# An antibody Fv against a DUF503 domain-containing protein

The starting design was an antibody Fv, with a heavy chain (HC) and a light chain (LC), set against a largely helical face of a DUF503 domain-containing protein from a Clostridia bacterium.

Starting design: VH: QVQLQESGAGLVKPSETLSLTCGVAGGSDGFYIWSWIRQPPGKGLEWIGEIDSGGSTIYNPSLKSRVTISVDTSKSQFSLKLSSVTAADTAVYYCARDELELGESSDQEYWGQGTLVTVSS VL: DIQMTQSPSILSASVGDRVTITCRASQSVLGRLAWYQQKPGKAPTLVIYDASNLQSGVPSRFSGTESGTEFTLTISSLQPDDFATYYCQQTPGFSDTFGQGTKLEIK

Target: MNSLRPGEKKKNMLVGTCFLTLYIHSSISLKDKRRVVQGLCHRLRKRFPVCVAEIDYQEYWQKAGLGVAYLSNESSQIYRVLQQVVNYVDCSADVEIVDFFIEIL

Folding the sequences together gives this model.
């Protein structure tokens, strides 16, 4: 039986998360919002080695909660990559970041 | 099977606007990123910019002031306008589409055949 | 912006040779590097994605590696169909950037 002992951690494995609350100015329906959000998720997955999904506010026409996760062995790299994700989203003309926070689990 | 086809004038005068459309056969309800890429004769590839299904655009910083990319999903078309052209804008222009099924990690990338646009007096 | 520098610009080789093409990024691209093959008069086709993953349908003699900001495309035993121009491309940040290309010619 090969298991970690109590109190032992896997060294150098960190998971960072970024939660973004987005407002979509141009959206006038759930269909409009979903096109914008799904397009954004696709672009993020293409450009960054992250996992991304809409995790909150799915029923809102103009609001979306976006979750992003990144695995690394260095916390500085996690903050750097997730901040680049935030900056990329902030440059999108069709969404506004209402709030975001980055956390290392 | 998705097929992309570039169309537009093959000859453009200096200082005028280059205008191309990319028609997509088989496009429908998916989520896409559409891109324009160009290649001057005998030279390398240059990415021009992209647009997604939601209308969001990103342009090559060196071309940004002259480029407009738009999409009309009802006609399955997207377009490129490049203003104030010079001989340096002579190139083969390619459209490309990146298609991703929701929840899948595998991407499908399709390129058109390319169309030569010559900028000449 | 991230600059992509390919070397060599022209590579002459014979069928059966092992060849290596190098692409260097001016800063980290997070492994988001692709290799494309282009034959004259044709659109580019994807060979390698995410630095080392072989695209479906591409022969196993093609491989890619990453070391820091340096990326290599290797063809282990060159075949006649492999004479083409090769481009690297990165996608992190706000724009895609291609290398200037490497023309692989018959010796």
């Amino acid at each position: 039986m090969n298991s970690l002992r109590p109190g032992e951690k896997k060294k150098n494995m960190l998971v960072g998360t970024c939660f973004l609350t987005l407002y979509i100015h141009s959206s006038i329906s759930l269909k409009d919002k979903r096109r914008v959000v799904q397009g954004l998720c696709h672009r993020l997955r293409k450009r960054f080695p992250v996992c991304v999904a809409e995790i909150d506010y799915q029923e809102y026409w103009q609001k979306a909660g976006l979750g992003v996760a990144y695995l690394s062995n260095e916390s500085s790299q996690i903050y750097r990559v997730l901040q680049q994700v935030v900056n990329y989203v902030d440059c999108s003309a069709d969404v506004e970041i209402v709030d975001f926070f980055i956390e290392i689990l | 099977q998705v097929q992309l086809q570039e169309s537009g004038a093959g000859l453009v005068k200096p200082s005028e606007t280059l205008s191309l459309t990319c028609g997509v056969a088989g496009g429908s309800d998916g989520f896409y990123i559409w891109s324009w890429i160009r290649q001057p004769p005998g030279k390398g590839l240059e990415w021009i910019g992209e647009i997604d299904s939601g209308g969001s655009t990103i342009y090559n910083p060196s071309l940004k002031s002259r480029v407009t990319i738009s999409v009309d999903t009802s006609k399955s078309q997207f377009s490129l306008k490049l203003s104030s052209v010079t001989a340096a804008d002579t190139a083969v222009y390619y459209c490309a589409r990146d298609e991703l099924e929701l929840g899948e990690s595998s991407d499908q990338e399709y390129w058109g055949q390319g169309t030569l646009v010559t900028v000449s007096s | 912006d991230i600059q992509m520098t390919q070397s060599p610009s022209i590579l002459s080789a014979s069928v059966g040779d092992r060849v290596t093409i190098t692409c260097r990024a001016s800063q980290s691209v997070l492994g988001r590097l692709a290799w494309y093959q282009q034959k004259p008069g044709k659109a580019p086709t994807l060979v390698i994605y995410d630095a080392s993953n072989l695209q479906s349908g591409v022969p196993s003699r093609f491989s890619g590696t990453e070391s820091g900001t340096e990326f290599t495309l290797t063809i282990s035993s060159l075949q006649p169909d492999d004479f083409a121009t090769y481009y690297c491309q990165q996608t992190p940040g706000f724009s895609d950037t291609f290398g200037q290309g490497t023309k692989l010619e018959i010796k």

Every structure and outcome here was computed, with no affinity measurement behind it. Numbering runs sequentially along each chain, and residues without an HC or LC label belong to the target.

Three acidic side chains met a basic stretch of the target: HC Asp52 paired with Arg43, HC Asp98 with Lys46, and HC Glu50 with Arg47, which also paired with LC Asp96. HC Phe31, HC Leu100 and HC Ile33 lay against Gln38, His42 and Arg43, respectively. LC Leu30 and LC Arg32 met the loop at Pro49, while HC Ile58 and LC Phe94 rested on Tyr88.

## The Pro49 loop and the Tyr88 helix

We began with LC Gly93Glu, in CDR-L3, which was predicted to be neutral. The glycine had grazed Arg47 and Tyr88, and the glutamate only brushed Gln84. LC Arg32 gained contacts with Lys46 and Arg47, while LC Asp96 lost its salt bridge to Arg47. The starting sequence remained the working design.

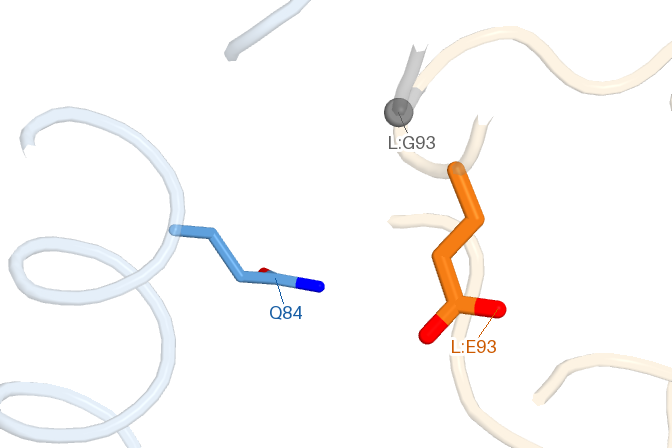
LC Gly93Glu beside Gln84, with the old side chain in gray, the new one in orange and the target in blue. Dashes in these pictures mark polar contacts in a single prediction; a bond that most other predictions lack is treated as absent in the text.

With LC Arg32Asp, in CDR-L1, predicted affinity fell. The arginine had hydrogen-bonded to the backbone of Arg45 and Phe48 and leaned on Pro49. The mutant could not be placed reliably, but a short acid presumably could not replace a long hydrogen-bond donor.

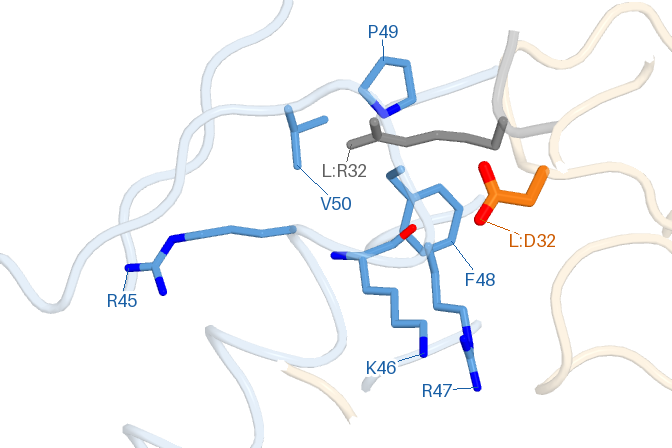
LC Arg32Asp with the target stretch from Arg45 to Val50.

The pair HC Gly54Leu and LC Phe94Tyr was predicted to be deleterious. The glycine had skimmed Arg35 and Val36, and the phenylalanine had covered Asn87, Tyr88 and Cys91. No dependable pose emerged, leaving it unclear whether the added bulk or the new hydroxyl was responsible.

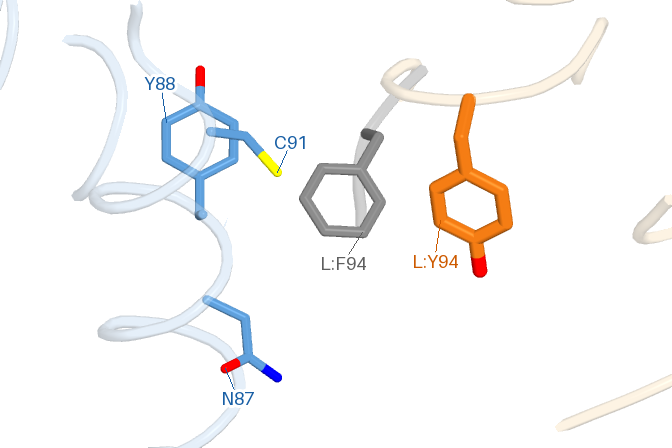
LC Phe94Tyr, overlaid on the earlier pose, with Asn87, Tyr88 and Cys91.

Combining HC Ser56Tyr with LC Arg32Ser lowered predicted affinity. HC Ser56 had made only glancing contact with Arg43 and Asp94, and the mutant's placement was uncertain. Losing the arginine's hold on the loop was a plausible cause, although the tyrosine may have contributed.

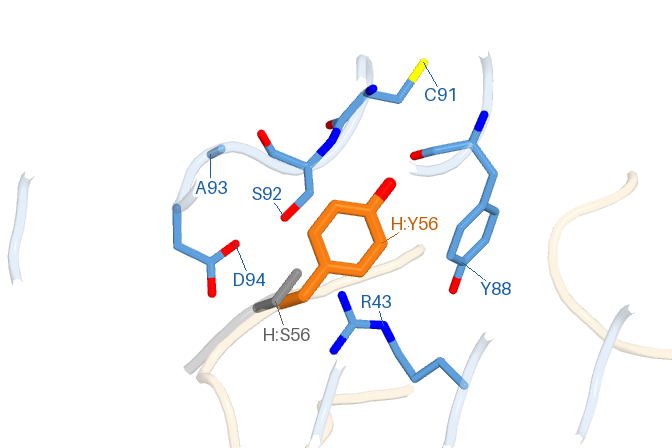
HC Ser56Tyr, overlaid on the earlier pose, near Arg43, Tyr88 and Asp94.

## Along the basic stretch, from Arg35 to the loop

The triple mutant HC Phe31Tyr, HC Asp52Leu and HC Leu100Lys left predicted affinity about level. The tyrosine stayed against Gln38, and its backbone hydrogen-bonded to His42. The leucine kept the aspartate's packing with Gly39 and Arg43 but gave up the salt bridge. The lysine still lay on His42, with its charge close to Arg45. New contacts elsewhere, with Lys46 and Asp94, may have offset these costs. None of the three was retained.

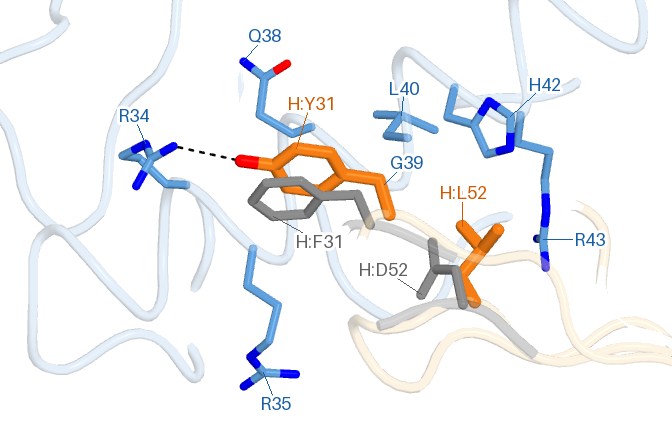
HC Phe31Tyr and HC Asp52Leu facing Gln38, Gly39, His42 and Arg43.

When HC Glu50Arg, LC Arg32Trp and LC Phe94Trp came together, predicted affinity fell. The original residues had engaged Arg47, the Pro49 loop and the Tyr88 patch, respectively. Reversing a charge beside Arg47 could have been costly, but without a trustworthy pose the effects could not be traced.

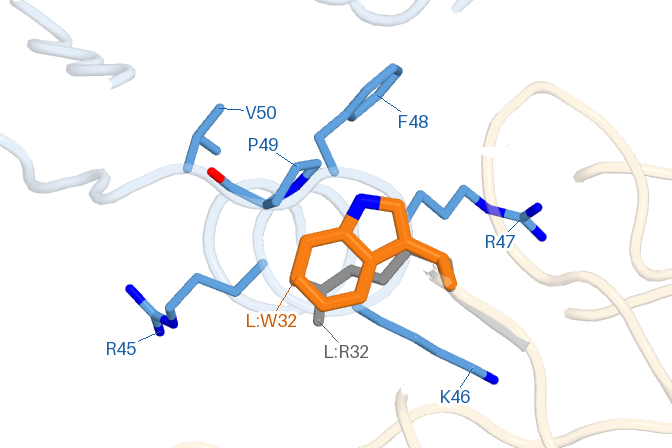
LC Arg32Trp, overlaid on the earlier pose, beside Arg45 through Val50.

HC Ser53Thr, in CDR-H2, was neutral in the prediction and was set aside. Both side chains only just reached Arg35, so the extra methyl group apparently had little to do.

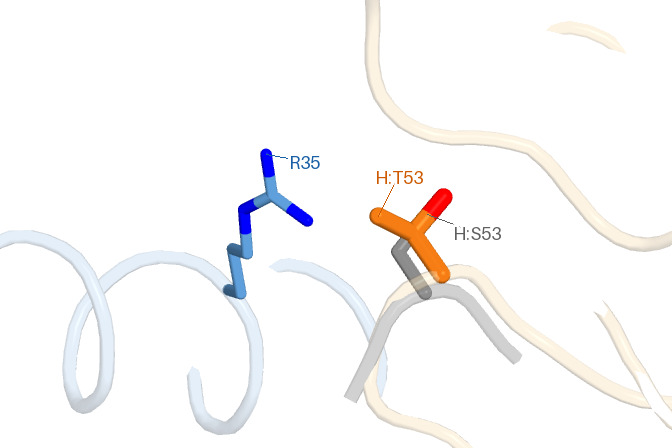
HC Ser53Thr next to Arg35.

For LC Arg32Leu, the predicted effect was deleterious. The complex could not be modelled with confidence. Leucine offered a nonpolar surface but no side-chain hydrogen bonds for the backbone of Arg45 and Phe48. Together with the aspartate mutant, this suggested that the site depended on arginine's reach and donor groups.

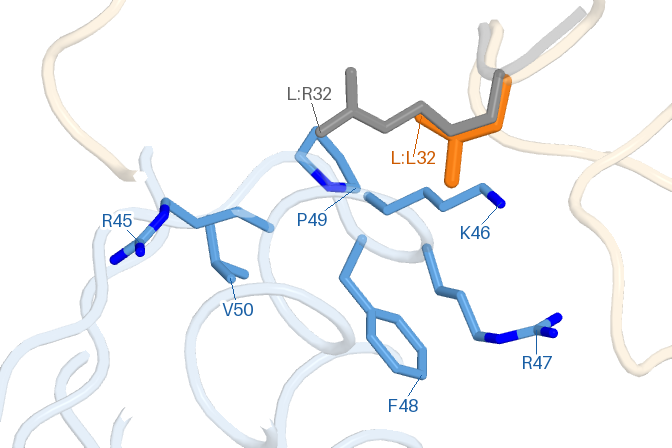
LC Arg32Leu, overlaid on the earlier pose, with Arg45, Phe48, Pro49 and their neighbours.

## CDR-H1 and His42

HC Phe31Ser raised predicted affinity sharply. Where phenylalanine had rested on Gln38 alone, serine touched both Gln38 and His42 and hydrogen-bonded to the histidine. HC Asp98 exchanged its Lys46 salt bridge for a hydrogen bond to His42, and LC Arg32 settled against Arg47. A small polar residue probably allowed a closer fit around the histidine. This mutant became the working design.

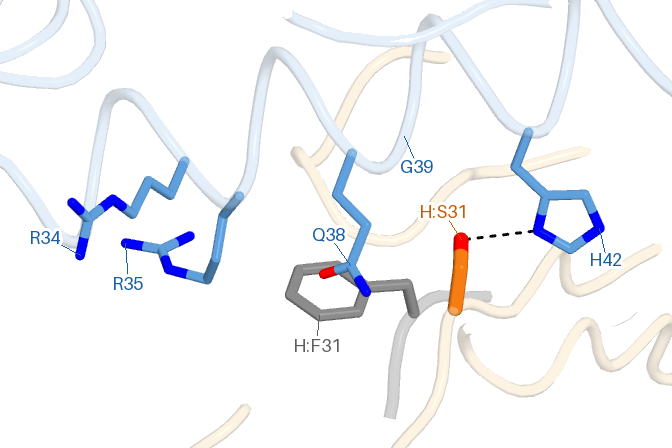
HC Phe31Ser with Arg35, Gln38, Gly39 and His42.

At the same position, HC Ser31Lys was predicted to be strongly deleterious. Lysine scarcely reached His42, and the serine's hydrogen bond vanished, as did the His42 contacts of HC Ile33 and HC Asp98. The binder shifted, gaining bonds to Arg43 and Tyr88 that did not compensate. A long cation likely fitted poorly against this basic helix, and serine stayed.

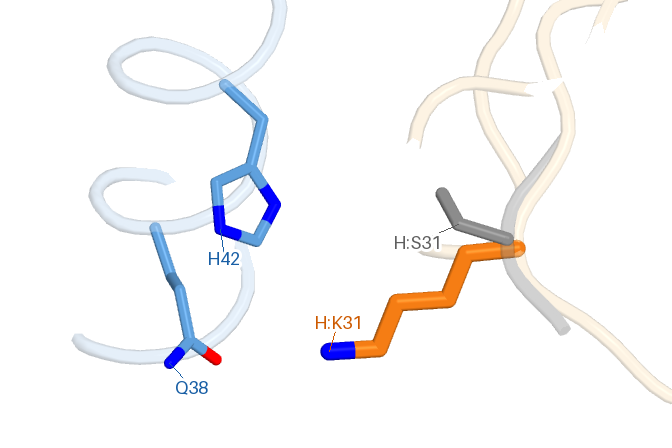
HC Ser31Lys near Gln38 and His42, with the previous binder overlaid on the new pose.

## CDR-H2, CDR-L3 and the surface around Arg43

With HC Gly54Arg and HC Gly55Asp, predicted affinity fell steeply. The glycines had sat lightly near Arg35, Val36 and Asp94. In a shifted pose, the arginine merely brushed Gly39 and the aspartate found no lasting partner. Contacts formed at Lys46, but HC Asp52 left Gly39 and LC Phe94 left Cys91. The turn may have needed glycine's flexibility at one or both positions.

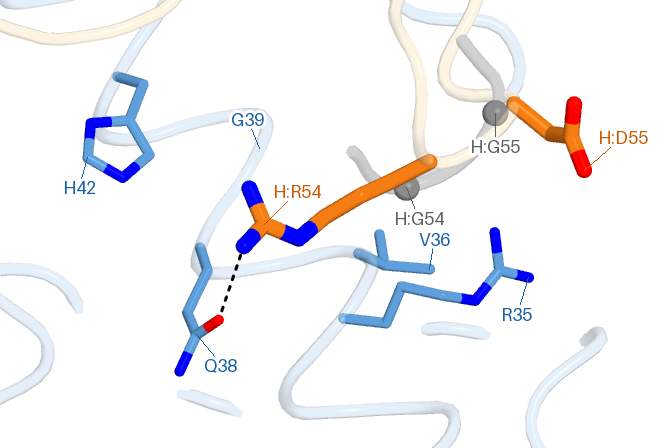
HC Gly54Arg and HC Gly55Asp near Arg35, Val36 and Gly39.

HC Ile58Val with LC Ser95Pro brought a large fall in predicted affinity. The pose moved, and the valine touched Cys91 and Ser92 as well as the isoleucine's partner, Tyr88. Neither residue at LC position 95 held a steady contact. Despite new hydrogen bonds around Ser92, HC Ser31 and HC Ile33 lost hold of His42, which plausibly explained the cost. The working design was unchanged.

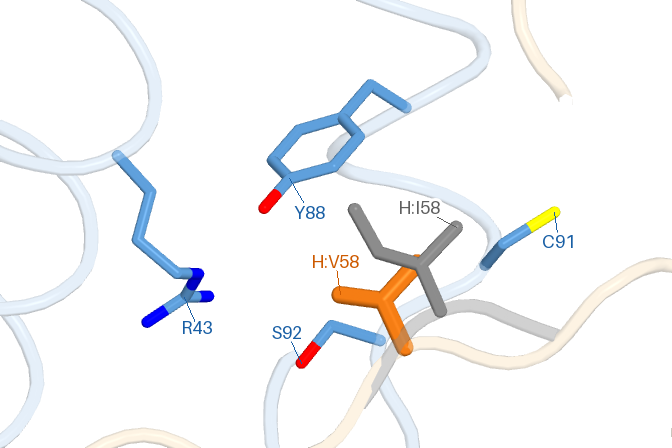
HC Ile58Val with Arg43, Tyr88, Cys91 and Ser92, the previous binder overlaid on the new pose.

HC Ser56Asp with LC Pro92Arg was predicted to be beneficial. In the working design the serine had hydrogen-bonded to Arg43. Aspartate formed a salt bridge and a backbone hydrogen bond there and also bonded to Ser92, though it sat near the like-charged Asp94. The proline had only grazed Arg47, whereas the arginine hydrogen-bonded to Gln84. HC Glu50 also gained a salt bridge to Arg43. Either substitution could have driven the gain, and both were carried forward.

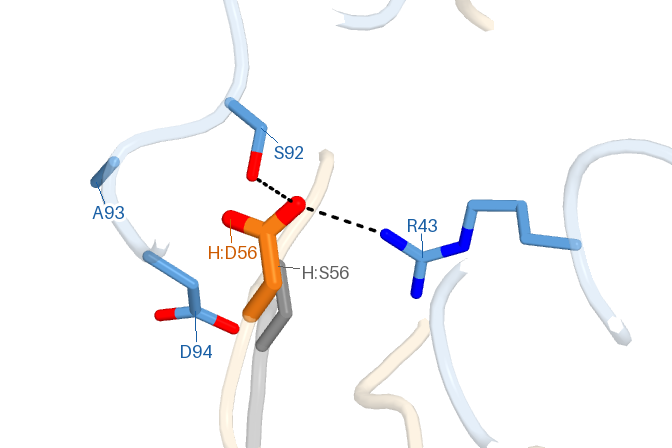
HC Ser56Asp among Arg43, Ser92, Ala93 and Asp94.

## The helix face from Arg35 to Arg47

HC Ser31Asn made little difference to predicted affinity. Asparagine preserved the packing and hydrogen bond at His42, adding a backbone bond there and contact with Gln38. Another compact polar residue thus seemed to serve equally well, and the working design kept serine.

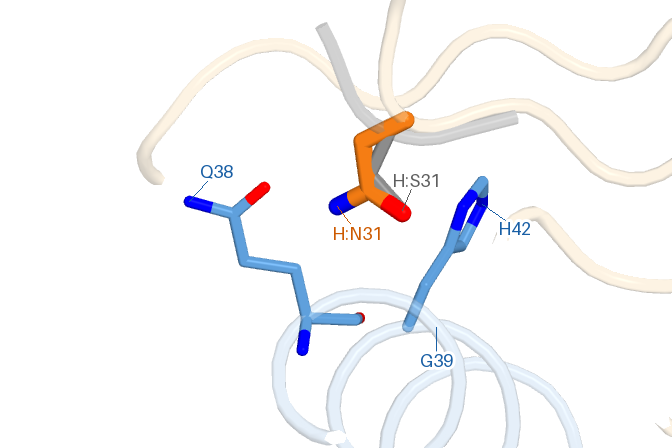
HC Ser31Asn beside Gln38, Gly39 and His42.

With HC Ser53Trp, HC Asp56Ser and HC Glu99Asp, predicted affinity rose. HC Ser53 had hardly reached Arg35 and Gly39, but tryptophan lay against Arg35, bonded to it through the backbone and hydrogen-bonded to Gln38. Its broad ring may have supplied surface that threonine could not. Restoring HC Ser56 removed both the Arg43 salt bridge and the like-charge approach to Asp94, while keeping hydrogen bonds to Arg43. Either acid at HC position 99 only skimmed His42. All three entered the working design, their separate contributions unresolved.

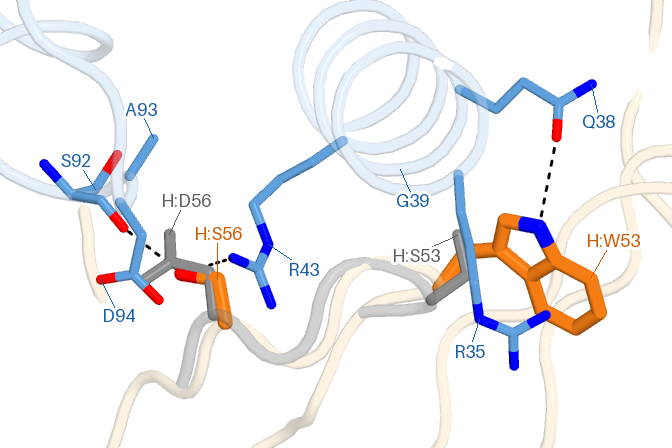
HC Asp56Ser and HC Ser53Trp with Arg35, Gln38, Arg43 and Asp94.

HC Tyr32Phe with LC Asp96Pro was predicted to be strongly deleterious and was not kept. Both aromatic residues made only faint contact with His42. The aspartate, however, had formed salt bridges with Lys46 and Arg47, and proline merely brushed Arg47. Hydrogen bonds from LC Thr91 to Arg47 and from HC Trp53 to Gln38 also disappeared, although HC Asp98 regained Lys46. The lost charge or a constrained CDR-L3 backbone seemed the likelier cause, but neither substitution was tested alone.

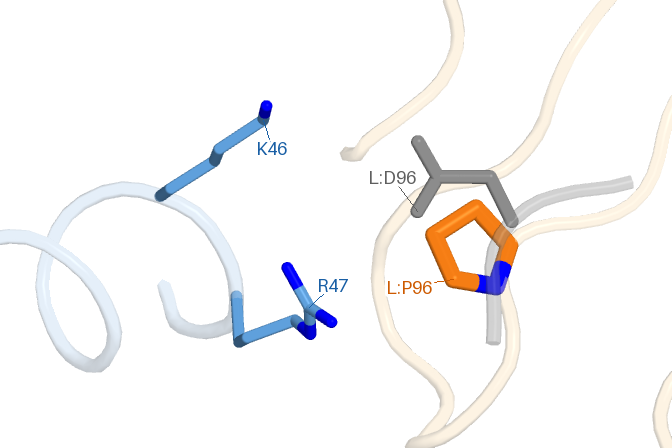
LC Asp96Pro facing Lys46 and Arg47.

## The whole interface

The best design differed from the start by HC Phe31Ser, HC Ser53Trp, HC Glu99Asp and LC Pro92Arg. Its predicted affinity was far higher, and its interface was modelled with confidence.

Final design: VH: QVQLQESGAGLVKPSETLSLTCGVAGGSDGSYIWSWIRQPPGKGLEWIGEIDWGGSTIYNPSLKSRVTISVDTSKSQFSLKLSSVTAADTAVYYCARDDLELGESSDQEYWGQGTLVTVSS VL: DIQMTQSPSILSASVGDRVTITCRASQSVLGRLAWYQQKPGKAPTLVIYDASNLQSGVPSRFSGTESGTEFTLTISSLQPDDFATYYCQQTRGFSDTFGQGTKLEIK

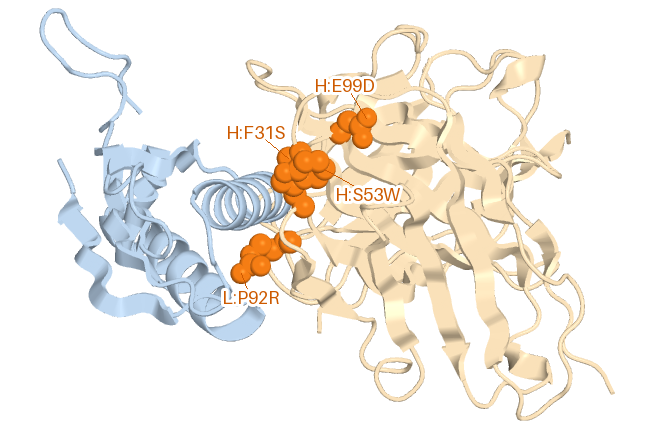
The final complex, with the target in pale blue, the binder in pale orange and side chains that differ from the start as orange spheres.

So what did this target want? Most clearly, the predictions favored a compact polar residue, serine or asparagine, at HC position 31 to hydrogen-bond with His42, and arginine at LC position 32 to hold the backbone beside Pro49. The favored design also met Arg43, Lys46 and Arg47 with acids, notably HC Glu50 and LC Asp96, although HC Asp52 was replaceable in one combination. Nonpolar packing came from HC Ile33 and HC Leu100 around His42, LC Leu30 at Pro49 and LC Phe94 at Tyr88. HC Trp53 and LC Arg92 were favored only as members of combined substitutions.

The predictions argued against phenylalanine or lysine at HC position 31 and against every tested replacement of LC Arg32. With less certainty about the individual culprits, they also disfavored large side chains at HC Gly54 and prolines at LC positions 95 and 96.